A binder to this site on the archaeal DNA-directed RNA polymerase subunit Rpo11 had to cover aromatic and aliphatic side chains while accommodating the charged groups among them, which are costly to strip of water. Substitutions in an antibody Fv were tried against this surface, always on the best design so far. All structures and binding effects described here were computed, and none was measured.

Target: MQVKLIKESKEEIQLELDNLTIAELLRNALWEDKATTLAVWHREHPTKNPILVLKTNGKNARKVLLATIEKLQKTSSKLMDEFKKAIK

Starting Fv: VH: EVQLVESGAEVKKPGSSVKVSCKASGDTFRSFAFSWVRQAPGQGLEWMGGILPALDLTNYAQKFQGRVTITADESTSTAYMELSSLRSEDTAVYYCARNDLAKYSNPSFFQDMDVWGQGTTVTVSS VL: QSALTQPASVSGSLGQSVTISCTGSSSEIRVGYGFSWYQQHPGKAPNLMIYDTNRASGVSNRFSGSKSGNTASLTISGLQAEDEADYYCSSVDSNYRAVFGGGTKLTVL

Modelled complex:
Amino acid sequence: MQVKLIKESKEEIQLELDNLTIAELLRNALWEDKATTLAVWHREHPTKNPILVLKTNGKNARKVLLATIEKLQKTSSKLMDEFKKAIK
Amino acid sequence: EVQLVESGAEVKKPGSSVKVSCKASGDTFRSFAFSWVRQAPGQGLEWMGGILPALDLTNYAQKFQGRVTITADESTSTAYMELSSLRSEDTAVYYCARNDLAKYSNPSFFQDMDVWGQGTTVTVSS
Amino acid sequence: QSALTQPASVSGSLGQSVTISCTGSSSEIRVGYGFSWYQQHPGKAPNLMIYDTNRASGVSNRFSGSKSGNTASLTISGLQAEDEADYYCSSVDSNYRAVFGGGTKLTVL
């Protein structure tokens, strides 16, 4: 999986991602942060990589993105633990 | 909580243009996408195009490509639709509508139009 | 010819249920993005009723949406007089453009 930074400022970050499923996962999860004012992905053509756009208010966009990724990592770890319990 | 107020009815001659405005009330314009949907008398709904103002991204229905221009002004919270080269079959009610990108969490900007303007009647006659 | 096909009309008696179908062309409609349903009374703007399979805010639980493959269904139970209206399905094409079905007129008998 490749991540390319397209644009970054205090309250905006844009990433090109080579995985649409990850772009959609991030887009959906980013709306859970109260500081998110826009979380979308778009692509010029179906054969192009999606560009994920995050805009924020009151928090740094990089911090919001990293916090969201950390939440997803924690959720994945919790899923692993619950699955191990369920198969005992 | 958000209202969309459209400009008043218009009577136009064939070959002219019409520009309809859609003013959104509320604190922020940037978390919404806006669409224009028309309905000819006795006919169904027809999506013309839309805009995501935060990124200045537009998309147009193929039928209207080249005749429709959709713009937005964030400073006045207003979206615009201009239709050129008017014909009698362009006689319709023109609705603006919005999608709340936070609430509906979908990958399409224009799929779930949850607030609609009152409609602008445009009549094209000689 | 819309990429979304709906029956032109359906009817039902007070208190009964009706189902309105909407079928998308698999080559033109991105069915993974779901379907939406709108109600329109004469002279009024459309009103969002269902997004994918969820009821929009304030919509009666008599309205339910479902989907299977490239077909969506709107079911209205306990029909009331005020349910008499036009109903439109909507979805997204391969270029992320919104598309409406031709509409279905519901008559309550």

Binder residues are marked HC (heavy chain) or LC (light chain) and numbered sequentially along each chain. Unmarked residues belong to the target.

## Variant 1

Lysine was put in place of HC Arg30, HC Leu57 and HC Ala102, which rested against Thr37, His42 and Trp31 respectively, and proline in place of LC Val92, which had no stable contact. Computed binding went up, and all four were kept. HC Lys102 stayed on Trp31, while the other lysines made little or no contact. HC Ser31 met Trp31, HC Leu101 engaged Arg27 and Val40, and LC Arg30 no longer lay near Arg43. Reduced charge repulsion may have helped, but no substitution could be singled out.

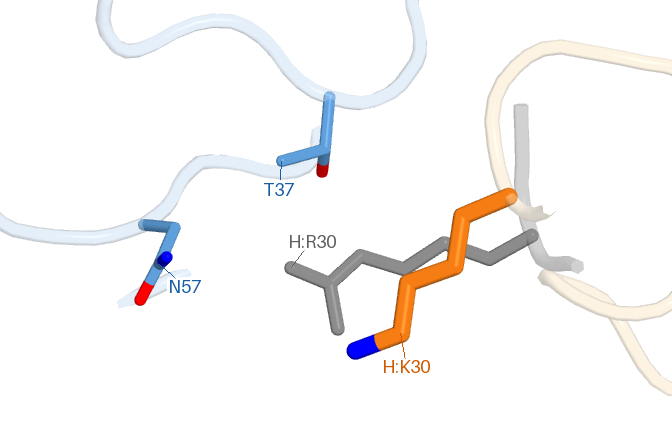
Lysine (new, orange) in place of HC Arg30 (old, gray), with target Thr37 and Asn57 (blue). These views use one predicted model apiece and draw its polar contacts as dashes; the description keeps to bonds found in a majority of the models.

## Variant 2

Leucine in place of LC Arg30 and isoleucine in place of LC Ser94 changed two residues without lasting contacts. The modelled interface improved, and both were retained. LC Leu30 grazed Pro46, and HC Lys57 settled against His42. Removing a positive charge plausibly suited the loop bearing Arg43.

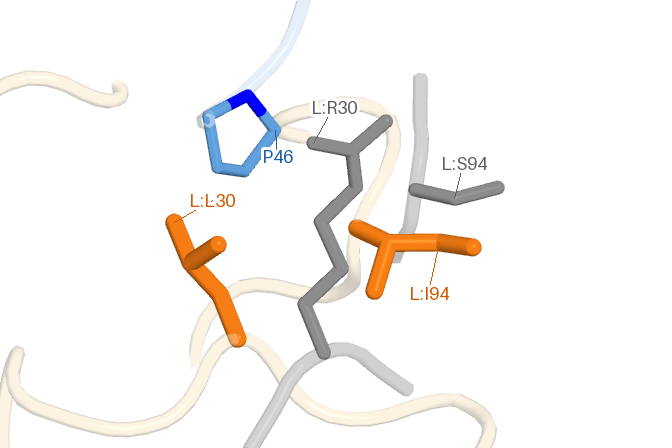
Leucine and isoleucine in place of LC Arg30 and LC Ser94, with Pro46.

## Variant 3

Isoleucine replaced HC Leu55 (on Leu38) and HC Lys57 (on His42), proline replaced HC Leu101 (on Val40 and Arg27), and asparagine replaced HC Lys102 (on Trp31). The variant was predicted to bind worse. All four positions still packed against the target, but hydrogen bonds to Arg27, Thr37 and Glu24 disappeared, a likely source of the loss.

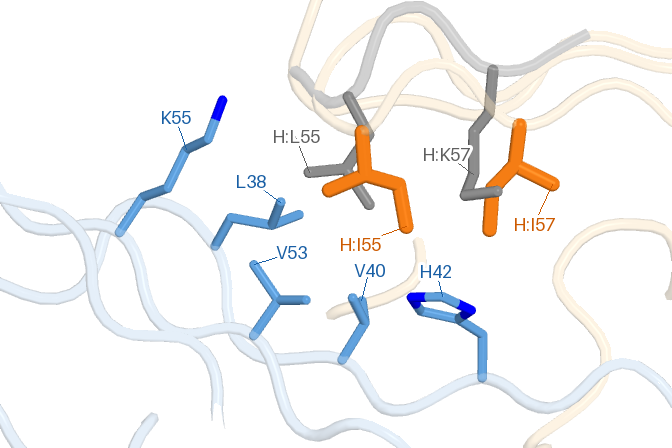
Isoleucine in place of HC Leu55 and HC Lys57, with Leu38, His42 and Val53.

## Variant 4

Methionine was tried in place of HC Phe29, which did not engage the target. It scored above the best design so far and was adopted. The methionine made no stable contact either, but neighbouring HC Lys30 now lay against Thr37, suggesting an adjustment of the loop.

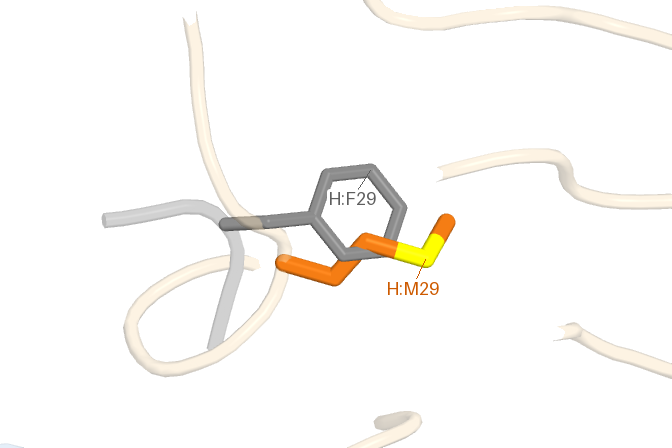
Methionine in place of HC Phe29.

## Variant 5

Glutamine in place of HC Asn99 lengthened a side chain with no persistent target contact. Computed binding went down. The effect appeared indirect: contacts with Thr37 and Val53 and the hydrogen bond from LC Tyr96 to Arg43 were lost, despite gains at Leu38 and Arg27.

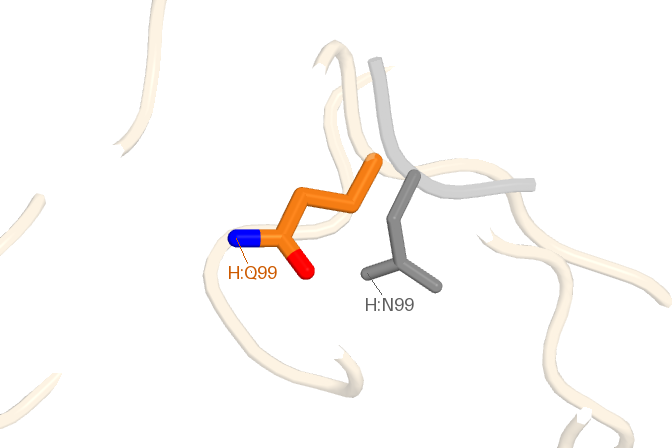
Glutamine in place of HC Asn99.

## Variant 6

Isoleucine replaced HC Leu55 (on Leu38 and Val53) and LC Asn54 (off the interface), and asparagine replaced HC Lys102 (on Trp31). The modelled interface deteriorated sharply. HC Asn102 kept its contact, but HC Ile55 only skimmed the strands. Branching nearer the backbone may have fitted poorly, although that substitution was never isolated.

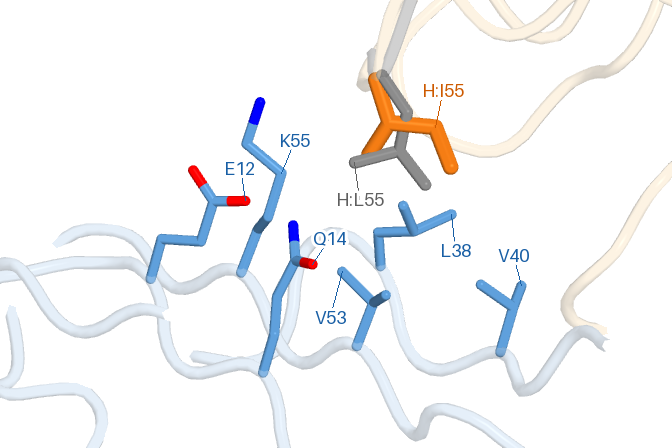
Isoleucine in place of HC Leu55, with Leu38, Val53 and Lys55.

## Variant 7

Glutamine in place of the non-contacting HC Asn99 was combined with alanine in place of HC Lys102 (on Trp31) and serine in place of LC Asn95 (brushing Glu44). A much weaker binder was predicted. Packing at Thr37 and Val53 was lost, as with glutamine alone. HC Ala102 still reached Trp31, but perhaps covered the ring less well than lysine's long chain.

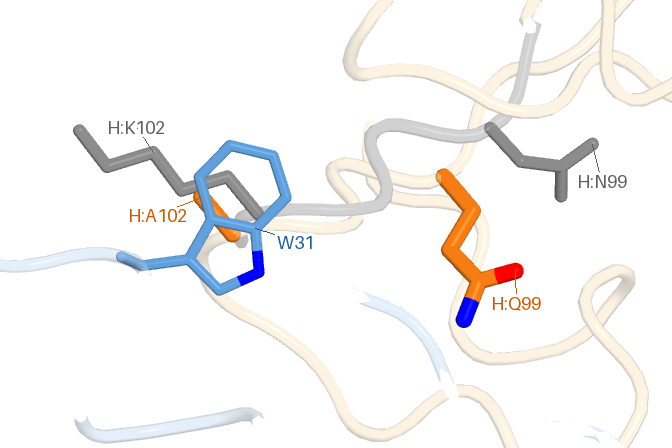
Alanine and glutamine in place of HC Lys102 and HC Asn99, with Trp31.

## Variant 8

Threonine was put in place of LC Val31, which lacked a stable target contact. Computed binding was essentially unchanged, and valine stayed. The similarly shaped threonine also remained clear of the target.

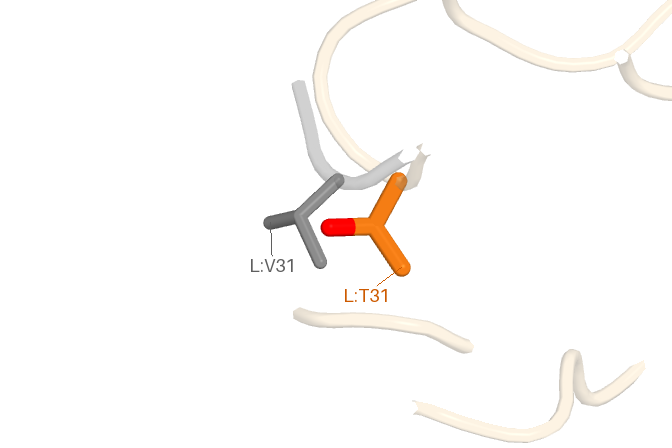
Threonine in place of LC Val31.

## Variant 9

This variant had serine in place of HC Lys30 (on Thr37) and tyrosine in place of HC Leu55 (on Leu38 and Val53). It scored far below the best design so far. The serine made only glancing contacts, while the tyrosine kept Val53 and hydrogen-bonded to His42 but left Leu38. The new bond apparently did not repay the lost packing.

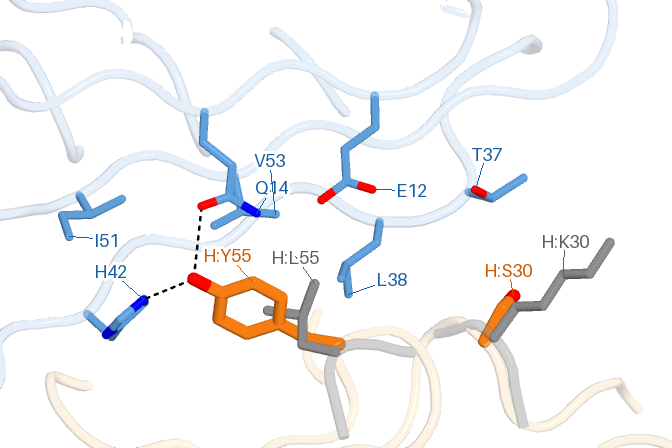
Tyrosine and serine in place of HC Leu55 and HC Lys30, with Thr37, Leu38, His42 and Val53.

## Variant 10

Aspartate was introduced in place of HC Leu101 (on Val40), and phenylalanine in place of LC Tyr33 (grazing Trp41). Computed binding fell steeply. The complex could not be modelled reliably, so its contacts were unknown, but a carboxylate facing nonpolar Val40 was a plausible cause.

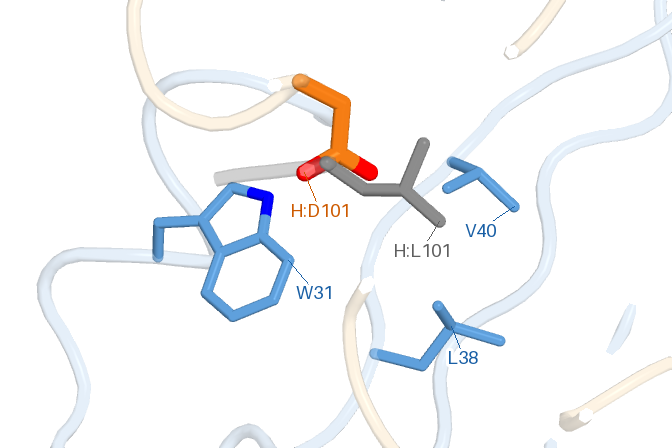
Aspartate in place of HC Leu101, with Trp31, Leu38 and Val40.

## Variant 11

Isoleucine in place of HC Phe109 altered a residue spanning Val40, Trp41 and His42. The variant was expected to be a weaker binder. Isoleucine reached only Val40, suggesting that this strand called for the breadth of a ring as well as hydrophobicity.

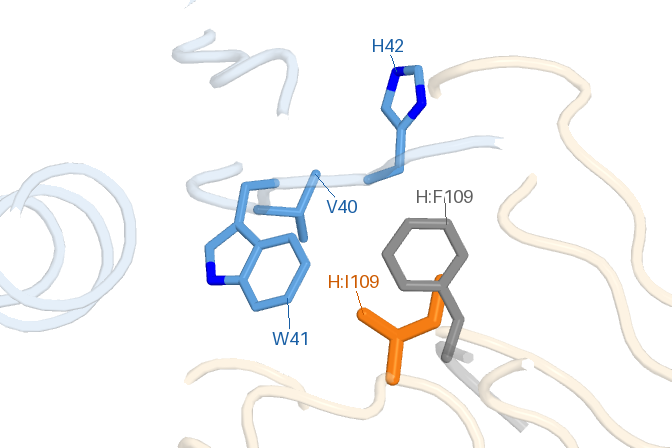
Isoleucine in place of HC Phe109, with Val40, Trp41 and His42.

## Variant 12

Serine replaced HC Pro107 (on Trp41), arginine replaced HC Phe109 (on Val40 to His42), threonine replaced LC Ile94 (skimming Glu44 to Pro46), and leucine replaced LC Tyr96 (along Arg43 to Pro46). The variant was predicted to bind far worse. The Fv shifted, and HC Ser107 and LC Thr94 made little or no contact. HC Arg109 bonded to the Trp41 backbone, and LC Leu96 left the loop for Trp41. Losing both aromatic rings probably contributed.

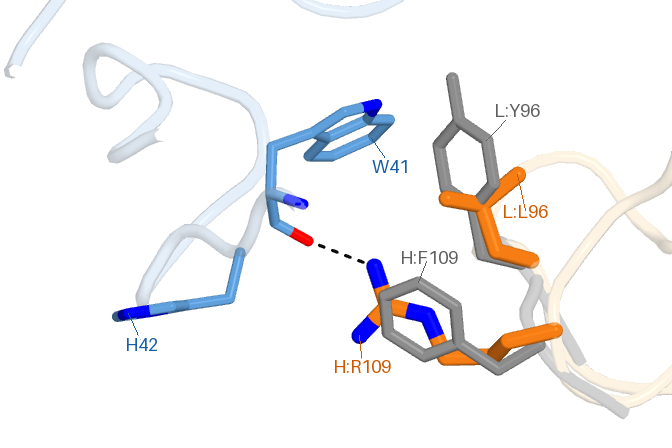
Leucine and arginine in place of LC Tyr96 and HC Phe109, with Trp41 and His42 and the old binder overlaid on the new pose.

## Variant 13

Asparagine, tyrosine and isoleucine stood in place of HC Leu52, LC Leu30 and LC Asn95, which lightly touched Leu38, Pro46 and Glu44 respectively. The modelled interface deteriorated markedly. LC Tyr30 engaged Arg43 and Pro46, but HC Asn52 made no lasting contact, and HC packing at Thr37 and Val53 was lost, possibly outweighing the gains.

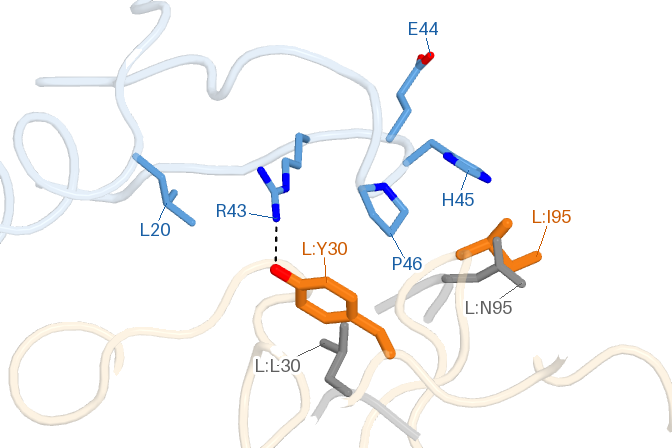
Tyrosine and isoleucine in place of LC Leu30 and LC Asn95, with Arg43 to Pro46.

## Variant 14

Serine was put in place of HC Phe32 and LC Asn95, and aspartate in place of LC Glu28. Only LC Asn95 had touched the target, lightly, at Glu44. Computed binding went up, and all three were carried forward. The contacts did not explain this: LC Ser95 still grazed Glu44, and interactions with Thr37, Val40 and Glu24 diminished.

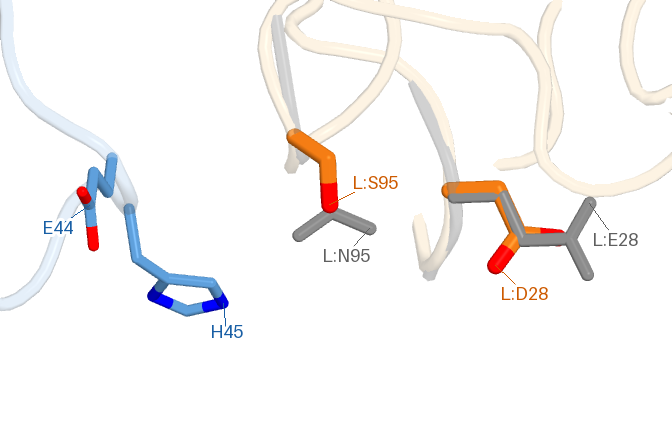
Serine and aspartate in place of LC Asn95 and LC Glu28, with Glu44 and His45.

## Variant 15

Asparagine replaced HC Leu101 (loosely against Arg27, Trp31, Leu38 and Val40), valine replaced LC Ile94 (skimming Glu44 to Pro46), and phenylalanine replaced LC Tyr96 (hydrogen-bonded to Arg43). The result scored far below the best design so far. LC Phe96 preserved the ring's packing but lacked the hydroxyl for that bond, and HC Asn101 set a polar amide against Val40. Either could have been costly.

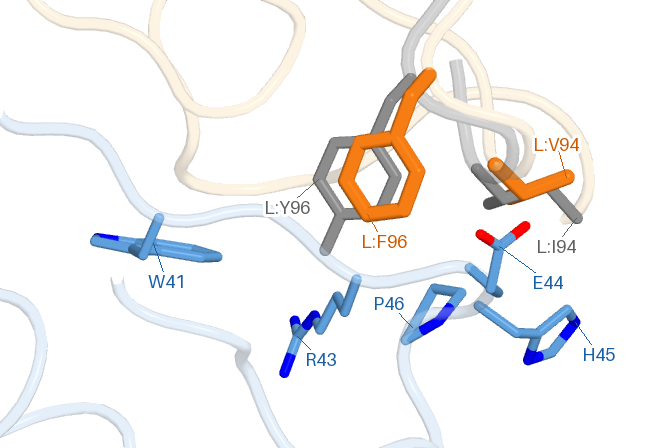
Phenylalanine and valine in place of LC Tyr96 and LC Ile94, with Arg43 to Pro46.

## Variant 16

Valine replaced HC Lys30 (brushing Thr37 and Leu38), tyrosine replaced HC Ser31 (on Trp31 and bonded to the Thr37 backbone), leucine replaced HC Lys57 (on His42), and methionine replaced LC Ile94 (skimming Glu44 to Pro46). A weaker binder was expected. HC Tyr31 lost the hydrogen bond and close packing while the others kept or firmed up contact, suggesting that serine's small size mattered.

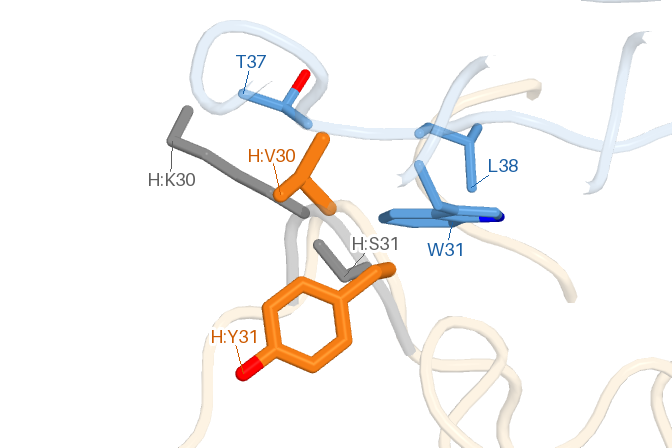
Tyrosine and valine in place of HC Ser31 and HC Lys30, with Trp31, Thr37 and Leu38.

## Variant 17

Aspartate, methionine and arginine were tried in place of HC Pro107 (on Trp41), HC Phe109 (on Val40 and His42) and LC Tyr96 (on Arg43 to His45), respectively. Computed binding dropped sharply. HC Asp107 formed a salt bridge with Arg43, but LC Arg96 brought a positive charge beside that same residue, and HC Met109 made only slight contact. Repulsion and lost packing probably dominated.

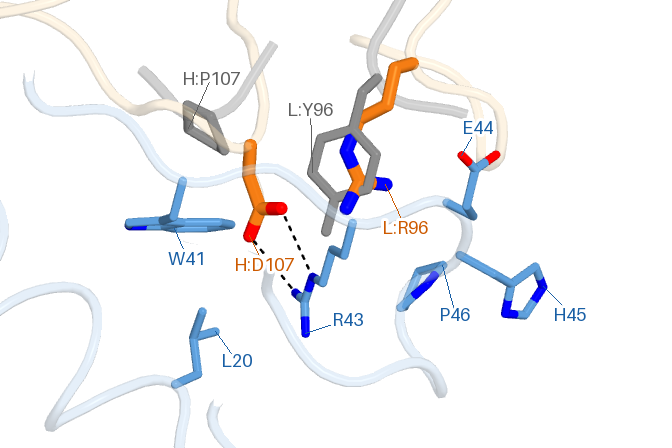
Arginine and aspartate in place of LC Tyr96 and HC Pro107, with Trp41 and Arg43.

## Variant 18

Serine was put in place of LC Leu30, which just reached Pro46. The variant was predicted to bind worse. That contact vanished, as did those of HC Ser31 with Thr37 and HC Lys57 with His42, though others formed at Val40 and Glu24. Even a light nonpolar contact may have helped to seat the Fv.

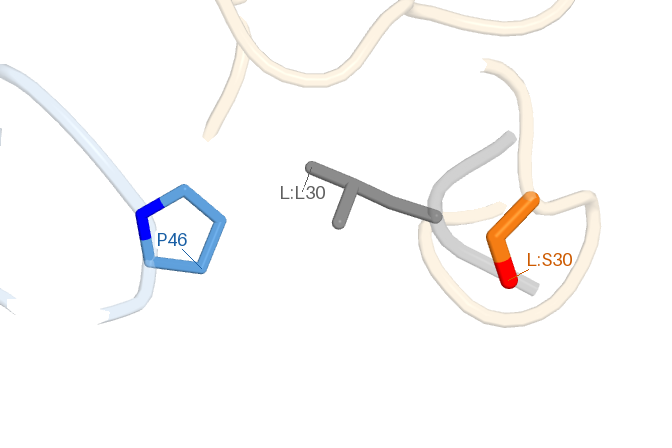
Serine in place of LC Leu30, with Pro46.

## The resulting design

Variant 14 was the best overall. It was predicted to bind far better than the starting Fv, with a confidently modelled interface.

Final Fv: VH: EVQLVESGAEVKKPGSSVKVSCKASGDTMKSSAFSWVRQAPGQGLEWMGGILPALDKTNYAQKFQGRVTITADESTSTAYMELSSLRSEDTAVYYCARNDLKKYSNPSFFQDMDVWGQGTTVTVSS VL: QSALTQPASVSGSLGQSVTISCTGSSSDILVGYGFSWYQQHPGKAPNLMIYDTNRASGVSNRFSGSKSGNTASLTISGLQAEDEADYYCSSPDISYRAVFGGGTKLTVL

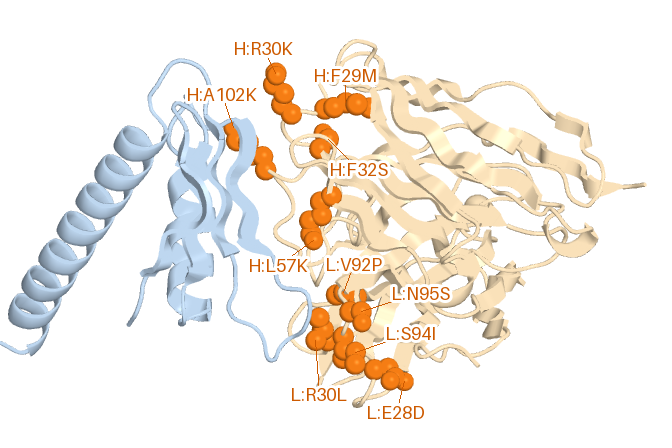
The final complex, with the target pale blue, the binder pale orange and substituted side chains as orange spheres.

The predictions favored an aromatic core, with HC Phe109 across Val40 and His42, and LC Tyr96 along Arg43 to His45 and hydrogen-bonded to Arg43. HC Pro107 and LC Tyr33 covered Trp41, and the HC Ala54 backbone bonded to Lys55. Around this core they favored leucine at HC 55 for Leu38 and Val53, a small hydrogen-bonding residue at HC 31, long side chains at HC 57 and HC 102 for His42 and Trp31, and nonpolar ones at HC 101 and LC 30, though most of these preferences were inferred from combined substitutions. Behind the interface, methionine was preferred at HC 29 and asparagine at HC 99. The models argued against positive charge near Arg43, polar side chains facing Val40, and loss of either core ring, even when new polar bonds formed in exchange.